# Side-chain changes in an antibody Fv against a biotin carboxyl carrier protein

The starting design is an antibody Fv, with a heavy chain (HC) and a light chain (LC), that sits over an exposed loop of the biotin carboxyl carrier protein subunit of acetyl-CoA carboxylase.

Target: MSNQAVRSEITGTVCHVLVAEGDVVSEDQALLMVESMKMEIPVIAPRAGRVTKVHFNVGDSIGEGDEAVSLDA

Starting design: VH: EVQLVESGGGLVQPGGSLRLSCATSGYSTIDTVIHWMRQAPGKGLEWVAGILASLDYSSHNQRFMDRFTISVDKSTSTAYMQMNSLRAEDTAVYYCARFEEEQVDGQVEYEEVWGQGTLVTVSS VL: DIQMTQSPSSLSASVGDRVTITCRASQDIQIWLNWYQQKPGKAPKLLIYYADNLQSGVPSRFSGSGSGTDYTLTISSLQPEDFATYYCQQDLSSSNTFGQGTKVEIK

In silico complex, binder last:
């Protein structure tokens, strides 16, 4: 197992948080949705793992490259 | 200056297909989302789909997902919407639009640009 | 899908009137609500985003409010250029559903 930072590829506003600490996620699973340019864009798990931290709440600003979720993968 | 111009509308029979184009000028389509909206005569607006070519990501209104497909030709800065299995209720003016985000005084603002619209009529 | 219902469907008003338009969502949309203005033969124009944020270049007589399922657009003193159709739109789900519109006409 290794720590995996899951980073946003886009700057915007978090409109959905789809996971919580302790959740087990699959590769390609959406973890958050970021609203940018009037479209919802997912922050996707790059591999299966367990969520150890969610760094953002609905309504928070998030920047390109920000760590959105930590995985124990 | 930024402009969007829709084309490809026209009269088509039910069950037919049509490809709409959204030509862009004054900016790259790679780094922005191009949206498709529609408005049936005398009715309200409906979001159809959006595409962000730089992330190879598109999102579709579930009502239309199987019938309408969007794409971007990066070399011509043109977005497309392929419309298949058209029905009478798809008769509408179709718009393309973009909303570029900017940070102003700590707030998100949008620079919005809409095309003029292209009419699609589905009639037997 | 999240359904958006506007009230009223149309209204007649005079220059200087205070106009209030409401929008009800079929479920909690958590302030992910936009308002658009559209004049005949023109593309829509964004007025308000995230329930109460005024888009750049939009006059301060426009304001938005609300939370949960109930949202309001207010025009504090109607001007001749404000006669148009107004739409709310939810931005919470990927379907991005619009209300049916409210036409504001000259009395």
């Amino acid at each position: 197992m290794s720590n995996q930072a899951v980073r946003s590829e886009i700057t915007g506003t978090v409109c959905h948080v789809l996971v919580a600490e302790g959740d087990v996620v699959s590769e390609d699973q959406a973890l958050l949705m970021v609203e940018s340019m009037k479209m919802e864009i997912p922050v996707i798990a790059p591999r299966a793992g367990r969520v150890t931290k969610v760094h953002f709440n609905v309504g928070d600003s998030i920047g390109e490259g920000d760590e959105a979720v930590s995985l124990d993968a | 200056e930024v402009q969007l111009v829709e084309s490809g509308g026209g009269l088509v029979q039910p069950g037919g297909s049509l490809r709409l184009s959204c030509a862009t000028s004054g900016y790259s389509t790679i780094d922005t989302v191009i949206h498709w909206m529609r408005q049936a005569p005398g009715k309200g607006l409906e979001w159809v789909a959006g595409i962000l070519a730089s992330l190879d990501y598109s999102s579709h209104n579930q009502r239309f997902m199987d019938r309408f497909t969007i794409s971007v030709d990066k070399s011509t800065s043109t977005a497309y919407m392929q419309m298949n299995s058209l029905r009478a209720e798809d008769t509408a003016v179709y718009y393309c639009a973009r909303f570029e985000e900017e940070q102003v005084d700590g707030q998100v603002e949008y620079e919005e640009v809409w095309g003029q619209g292209t009419l699609v009529t589905v009639s037997s | 899908d999240i359904q958006m219902t506007q009230s009223p469907s149309s209204l007649s008003a005079s220059v200087g009137d205070r106009v209030t338009i409401t929008c009800r969502a079929s479920q909690d949309i958590q302030i992910w609500l936009n308002w658009y203005q559209q004049k005949p033969g023109k593309a829509p124009k964004l007025l308000i985003y995230y329930a109460d944020n005024l888009q750049s270049g939009v006059p301060s007589r426009f304001s938005g409010s609300g939370s949960g399922t109930d949202y309001t657009l207010t025009i504090s003193s109607l001007q001749p250029e404000d006669f148009a159709t107004y739409y709310c739109q939810q931005d919470l789900s990927s379907s991005n559903t619009f209300g049916q519109g409210t036409k504001v006409e000259i009395k």

Numbering is sequential along each chain, and residues without an HC or LC label belong to the target. All structures and changes in binding described here are computational predictions, unconfirmed by measurement.

The Fv surrounds the loop residues Met37 and Lys38. HC Val33 and HC Leu52 touch Met37, HC His35 hydrogen-bonds to its backbone, and HC Tyr57 lies across Met39, Ile41 and Pro42. Lys38 rests against HC Phe99 and forms a salt bridge with LC Asp91. Nearby, Glu35 accepts hydrogen bonds from HC Tyr110 and LC Tyr50, while LC Trp32 covers Thr13, Cys15 and Glu35.

## HC H35Y/L55P/S59Y

Predicted binding is sharply reduced by HC H35Y/L55P/S59Y. Originally, HC His35 holds the Met37 backbone, HC Leu55 touches Glu9 and HC Ser59 touches Met39. The mutant has no reliable placement on the target. The tyrosines may crowd the loop, or proline may distort CDR-H2, but these effects cannot be separated.

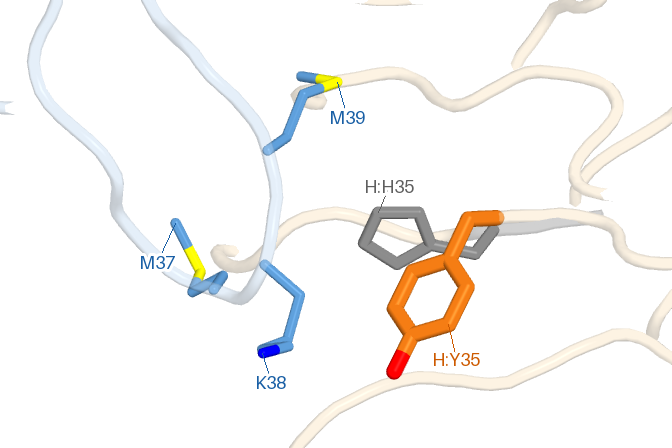
HC H35Y near Met37, Lys38 and Met39, laid onto the earlier pose, with the old side chain gray, the new one orange and target residues blue. These views use one predicted model apiece and draw its polar contacts as dashes; the description keeps to bonds found in a majority of the models.

## HC H35F/Y57R/F99Y

HC H35F/Y57R/F99Y is predicted to destabilize the complex severely, and its docking is uncertain. Phenylalanine cannot make the hydrogen bond of HC His35, arginine brings charge to the hydrophobic patch under HC Tyr57, and HC Tyr99 adds a hydroxyl to the ring that meets Lys38. Any of these could contribute.

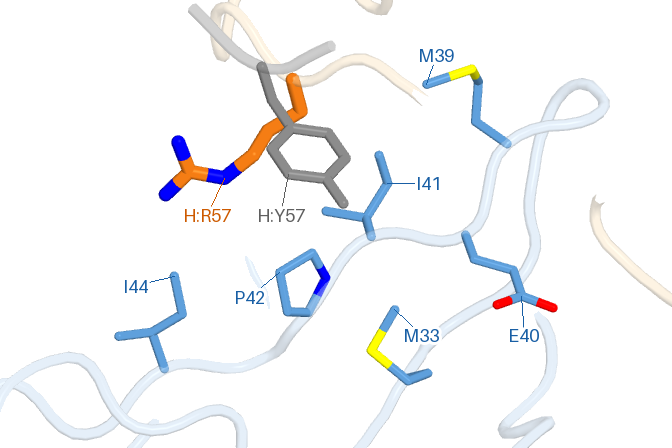
HC Y57R beside Met39, Glu40, Ile41 and Pro42.

## HC Y110Q

With HC Y110Q, the modelled interaction gets weaker. The tyrosine hydrogen-bonds to Glu35 and leans on Lys38. Flexible, polar glutamine may offer the loop too little nonpolar surface, although the mutant's pose is too uncertain to tell.

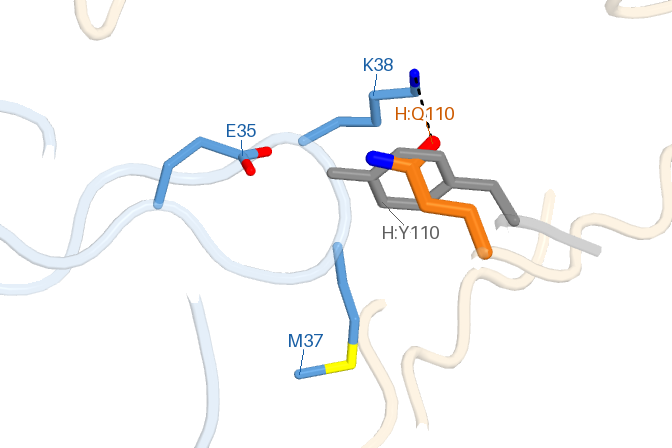
HC Y110Q near Glu35, Met37 and Lys38.

## HC L52I

The HC L52I mutant underperforms badly in silico. Leucine packs against Met37, whereas the isoleucine version finds no dependable pose. Isoleucine is just as large but branches closer to the backbone, which suggests that shape matters here as well as hydrophobicity.

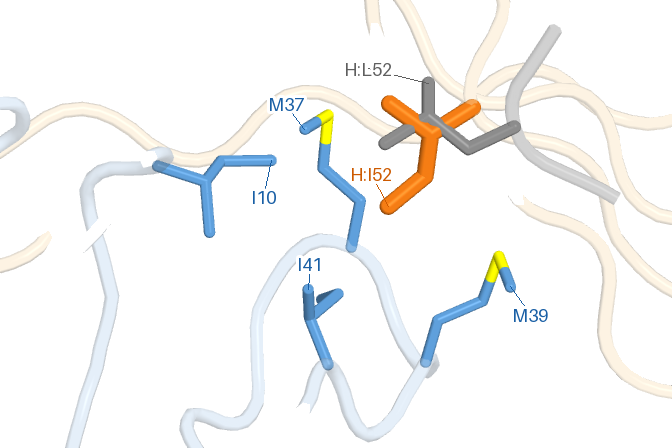
HC L52I among Ile10, Met37, Met39 and Ile41.

## LC N96S

LC N96S leaves predicted binding essentially unchanged. The asparagine only grazes Lys38, and the shorter serine makes no lasting contact, so little appears to be lost.

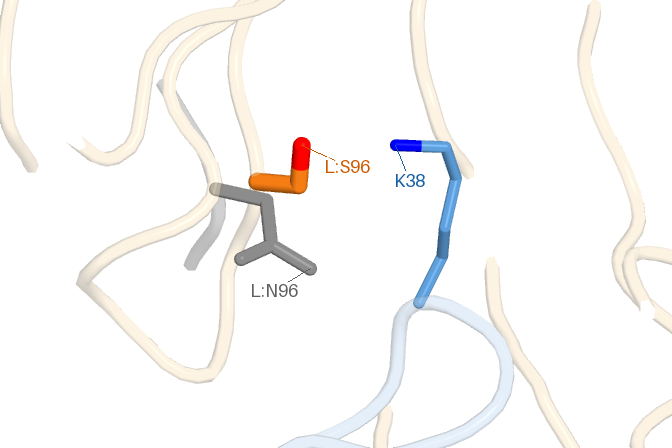
LC N96S near Lys38.

## LC D91E

Predicted binding is reduced by LC D91E. Glutamate still touches Lys38 but loses the salt bridge, and it presses against the like-charged Glu35. LC Tyr36 gains a hydrogen bond to Lys38, while LC Tyr50 loses its bond to Glu35. The extra methylene probably puts the charge in a poorer place. The starting design remains the best design so far.

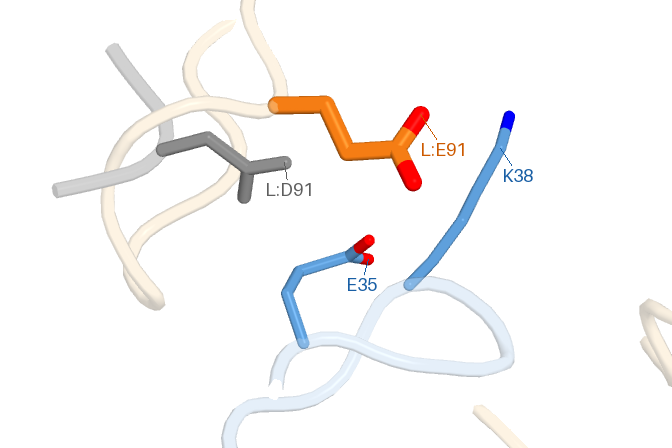
LC D91E beside Glu35 and Lys38.

## HC F99D

HC F99D is predicted to stabilize the complex and is carried forward. Where phenylalanine simply lies against Lys38, aspartate forms a salt bridge with it and also touches Met37. Pairing the lysine's charge is the likely benefit. The surroundings adjust too: HC Leu52 moves from Met37 to Ile10 and Ile41, HC Tyr110 picks up Met37, and HC Glu101 is no longer close to the negative charge of Glu35.

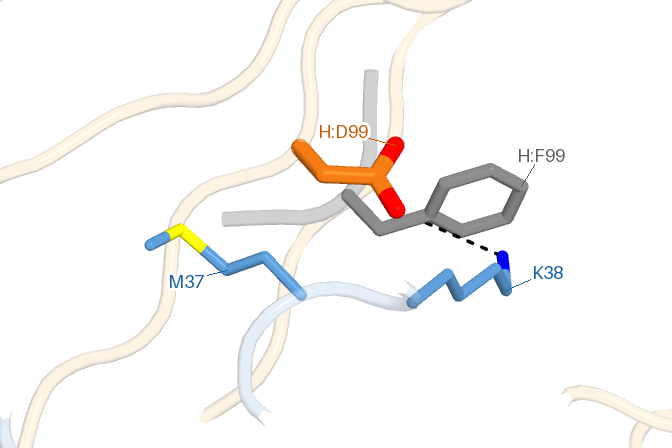
HC F99D beside Met37 and Lys38.

## HC E101L/V108L and LC W32F

Adding HC E101L/V108L and LC W32F makes the modelled interaction stronger, and this mutant becomes the best design so far. HC Glu101 was touching only Met37, while leucine covers Thr11 and Ser36 as well. HC Leu108 reaches Gly12 and Ser61, where valine had no steady contact. LC Phe32 keeps the tryptophan's partners.

Elsewhere, HC Gln103 gains a hydrogen bond to Ser61, and LC Gln30 gains one to the Cys15 backbone. Broader nonpolar packing by CDR-H3 is a plausible explanation, but no single substitution can be credited.

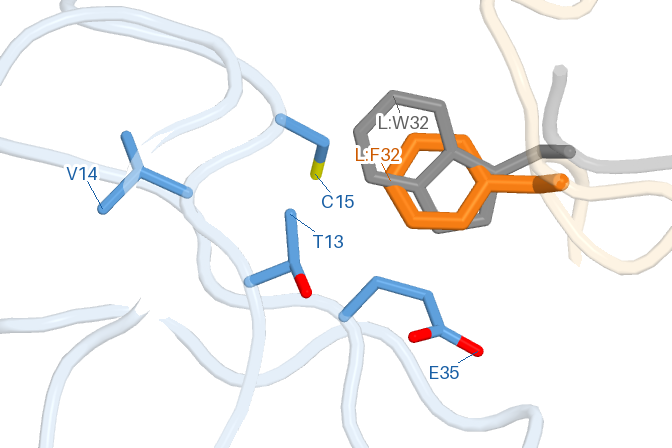
LC W32F over Thr13, Val14, Cys15 and Glu35.

## HC V33A

HC V33A has no clear effect on predicted binding and is not kept. Alanine retains Met37 but gives up Met39, and HC Tyr57 slips off Pro42. HC Leu52 takes up Met39 and HC Leu55 reaches Ile10, which may compensate.

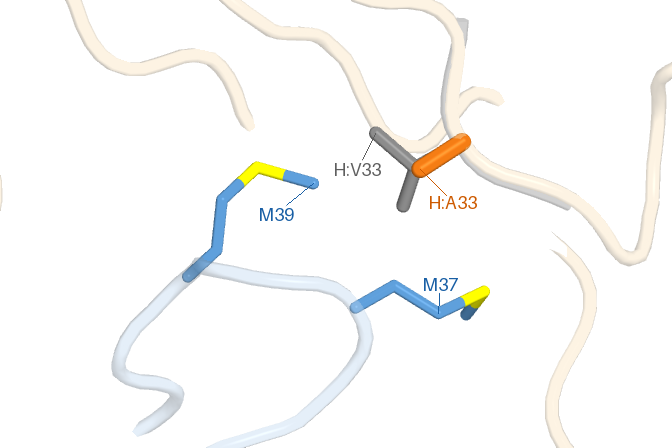
HC V33A beside Met37 and Met39.

## HC T32L

The HC T32L mutant performs about as well in silico as the best design so far. Threonine and leucine both merely brush Met37, so the added bulk apparently finds little to do.

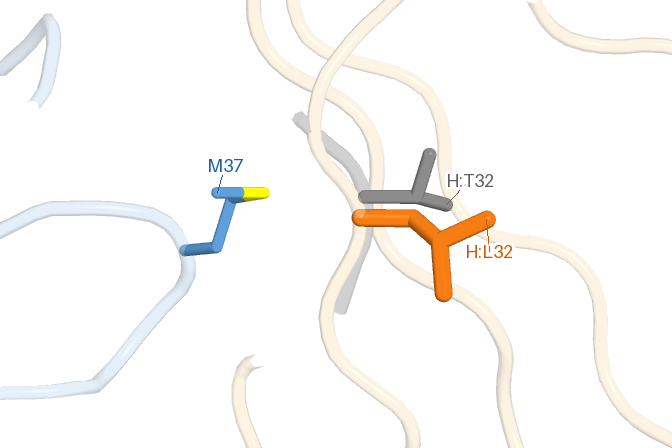
HC T32L near Met37.

## LC S93D

Predicted binding is about the same with LC S93D. Serine has no regular target partner, and aspartate only skims Glu40, probably too lightly for their like charges to matter. LC Leu92 loses its contact with Cys15 at no evident cost.

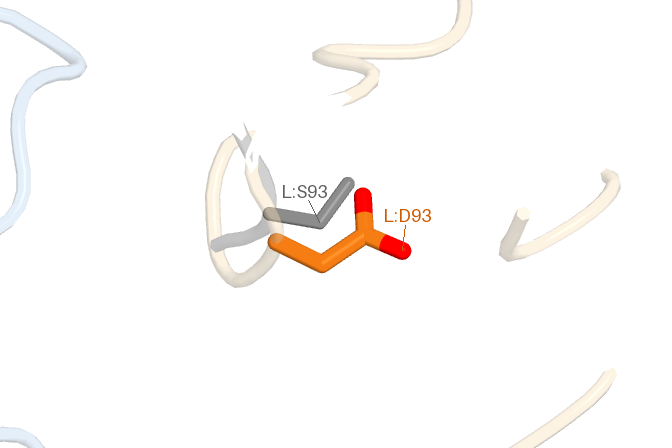
LC S93D, with no target residue close enough to be drawn.

## HC G50I/L101R/G106S

The modelled interaction gets much weaker with HC G50I/L101R/G106S, and no trustworthy pose emerges. Isoleucine adds bulk where HC Gly50 just reaches Met39. Arginine replaces the leucine covering Thr11, Ser36 and Met37, bringing positive charge toward Lys38. Serine may restrict the backbone of HC Gly106, which hydrogen-bonds to Ser61. Their separate shares in the loss are unknown.

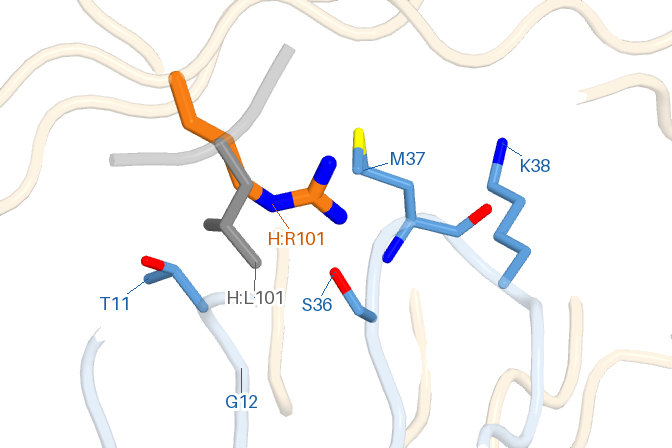
HC L101R, laid onto the earlier pose, near Thr11, Ser36, Met37 and Lys38.

## HC L101V and LC Q30W/F32K

Combining HC L101V with LC Q30W/F32K greatly reduces predicted binding. The shorter HC Val101 keeps only Met37. LC Trp30 trades the hydrogen bond to the Cys15 backbone for packing on Val58 and Gly59. LC Lys32 forms a salt bridge with Glu35 but leaves Cys15, and LC Tyr50 loses its hydrogen bond to Glu35. Evidently a new ion pair does not guarantee a predicted gain when packing and hydrogen bonds are lost alongside it.

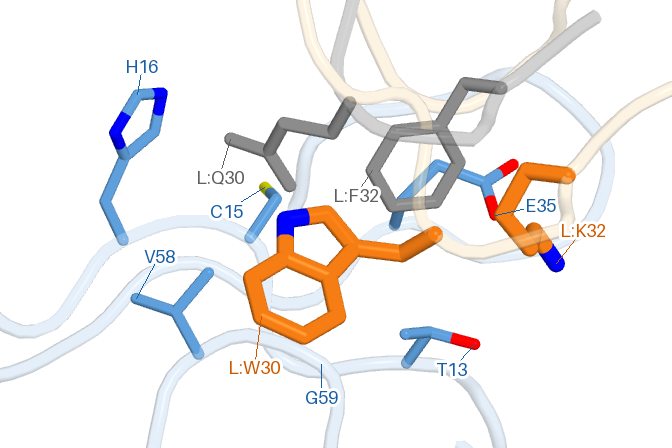
LC Q30W/F32K near Thr13, Cys15, Glu35, Val58 and Gly59.

## HC L108Y/Y110V and LC F32H

The mutant carrying HC L108Y/Y110V and LC F32H underperforms in silico. HC Tyr108 touches Thr11 in place of Gly12 and Ser61, and HC Val110 falls short of Met37. LC His32 hydrogen-bonds to Glu35 but no longer covers Cys15. The hydrogen bonds from HC Gln103 and LC Gln30 also disappear. Together, these losses seem to outweigh the gains, which include contacts between LC Ser94 and Glu40.

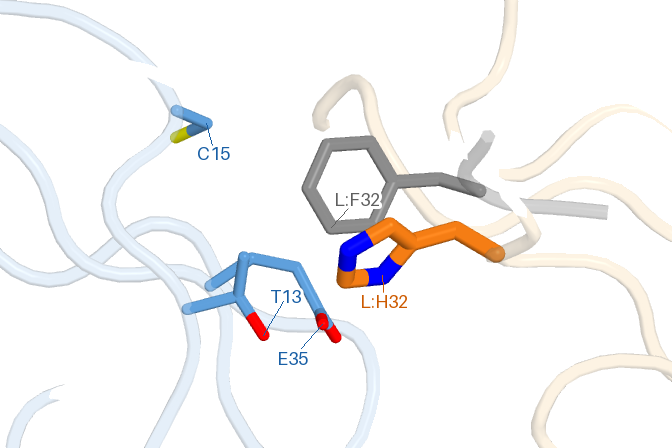
LC F32H beside Thr13, Cys15 and Glu35.

## HC S54I

HC S54I is predicted neither to stabilize nor to destabilize the complex appreciably. Both side chains lack a steady target contact, so the added hydrophobic surface probably goes unused.

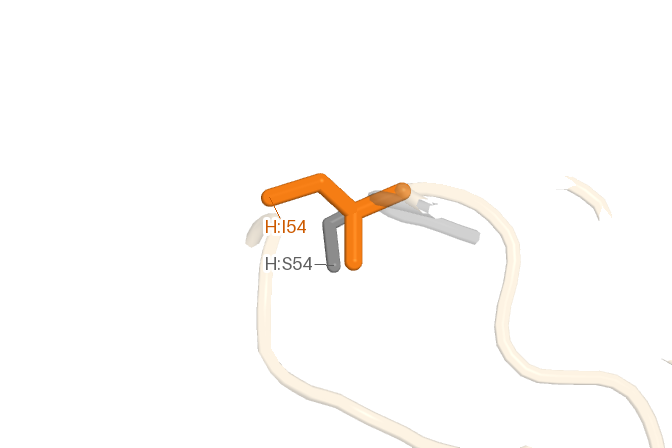
HC S54I, with no target residue within drawing range.

## LC D91F

With LC D91F, the modelled interaction holds roughly steady, and the aspartate is retained. In the best design so far, LC Asp91 touches Lys38 without a salt bridge and sits near the like-charged Glu35. Phenylalanine packs against both. The charge here may be dispensable now that HC Asp99 pairs with the lysine.

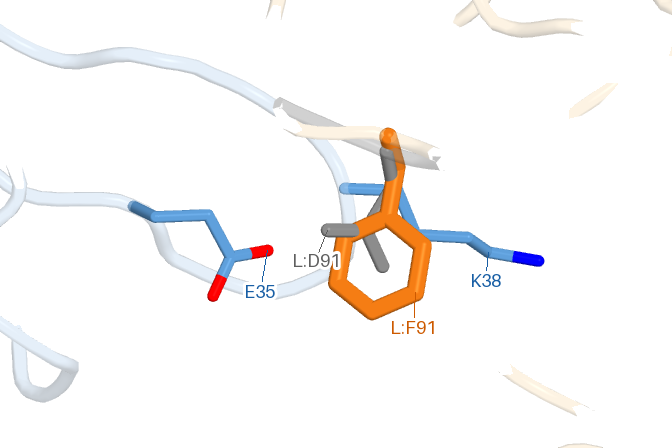
LC D91F beside Glu35 and Lys38.

## HC Y110L

Predicted binding is improved by HC Y110L, which is kept. By this stage the tyrosine only packs against Met37, and leucine does the same. HC Leu52 regains Ile41, HC Leu108 shifts from Gly12 to Thr11, and LC Asn34 touches Lys38. Meanwhile, HC Leu101 leaves Ser36 and the HC Gln103 hydrogen bond is lost.

These contacts do not clearly explain the gain. Leucine may fit Met37 more snugly than tyrosine, while being less polar than glutamine and longer than valine, although those were tried in different backgrounds.

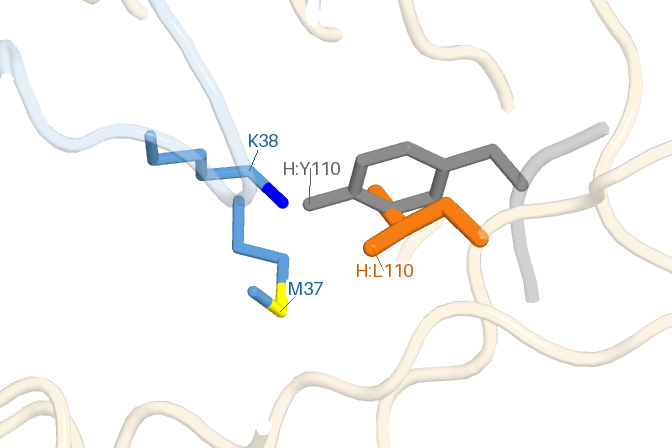
HC Y110L beside Met37 and Lys38.

## The final design

The best design overall carries HC F99D/E101L/V108L/Y110L and LC W32F. It far outperforms the starting design in silico, and its interface is predicted with confidence.

Final design: VH: EVQLVESGGGLVQPGGSLRLSCATSGYSTIDTVIHWMRQAPGKGLEWVAGILASLDYSSHNQRFMDRFTISVDKSTSTAYMQMNSLRAEDTAVYYCARDELEQVDGQLELEEVWGQGTLVTVSS VL: DIQMTQSPSSLSASVGDRVTITCRASQDIQIFLNWYQQKPGKAPKLLIYYADNLQSGVPSRFSGSGSGTDYTLTISSLQPEDFATYYCQQDLSSSNTFGQGTKVEIK

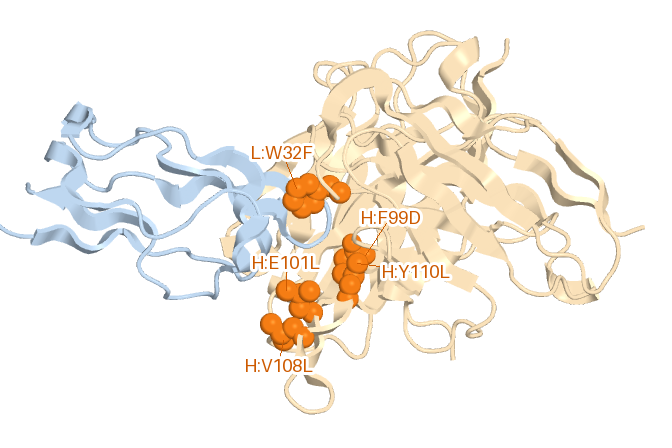
The final complex, with the target pale blue, the binder pale orange and side chains that differ from the start as orange spheres.

## What this target wants from a binder

The predictions favor an acidic pocket for Lys38 with nonpolar packing beside it. HC Asp99, joined by HC Glu112 in the final model, pairs with the lysine. Leucines at HC 101, 108 and 110 cover Thr11 and Met37, although only the one at HC 110 was tested alone.

Around this center, the favored design keeps HC His35 on the Met37 backbone, HC Leu52 against Ile10 and Ile41, and HC Tyr57 over Met39, Ile41 and Pro42. On the other side, an aromatic ring at LC 32 covers Thr13 and Cys15, LC Gln30 bonds to the Cys15 backbone, and LC Tyr50 bonds to Glu35. Support for most of these comes from contacts and combined substitutions.

The predictions argue against isoleucine at HC 52, glutamine at HC 110 and glutamate at LC 91. Replacing HC His35 or HC Leu101, or placing a polar residue at LC 32, also looks risky, though only combinations were tried. The substitutions at the fringe, at HC 32, HC 54, LC 93 and LC 96, make little predicted difference.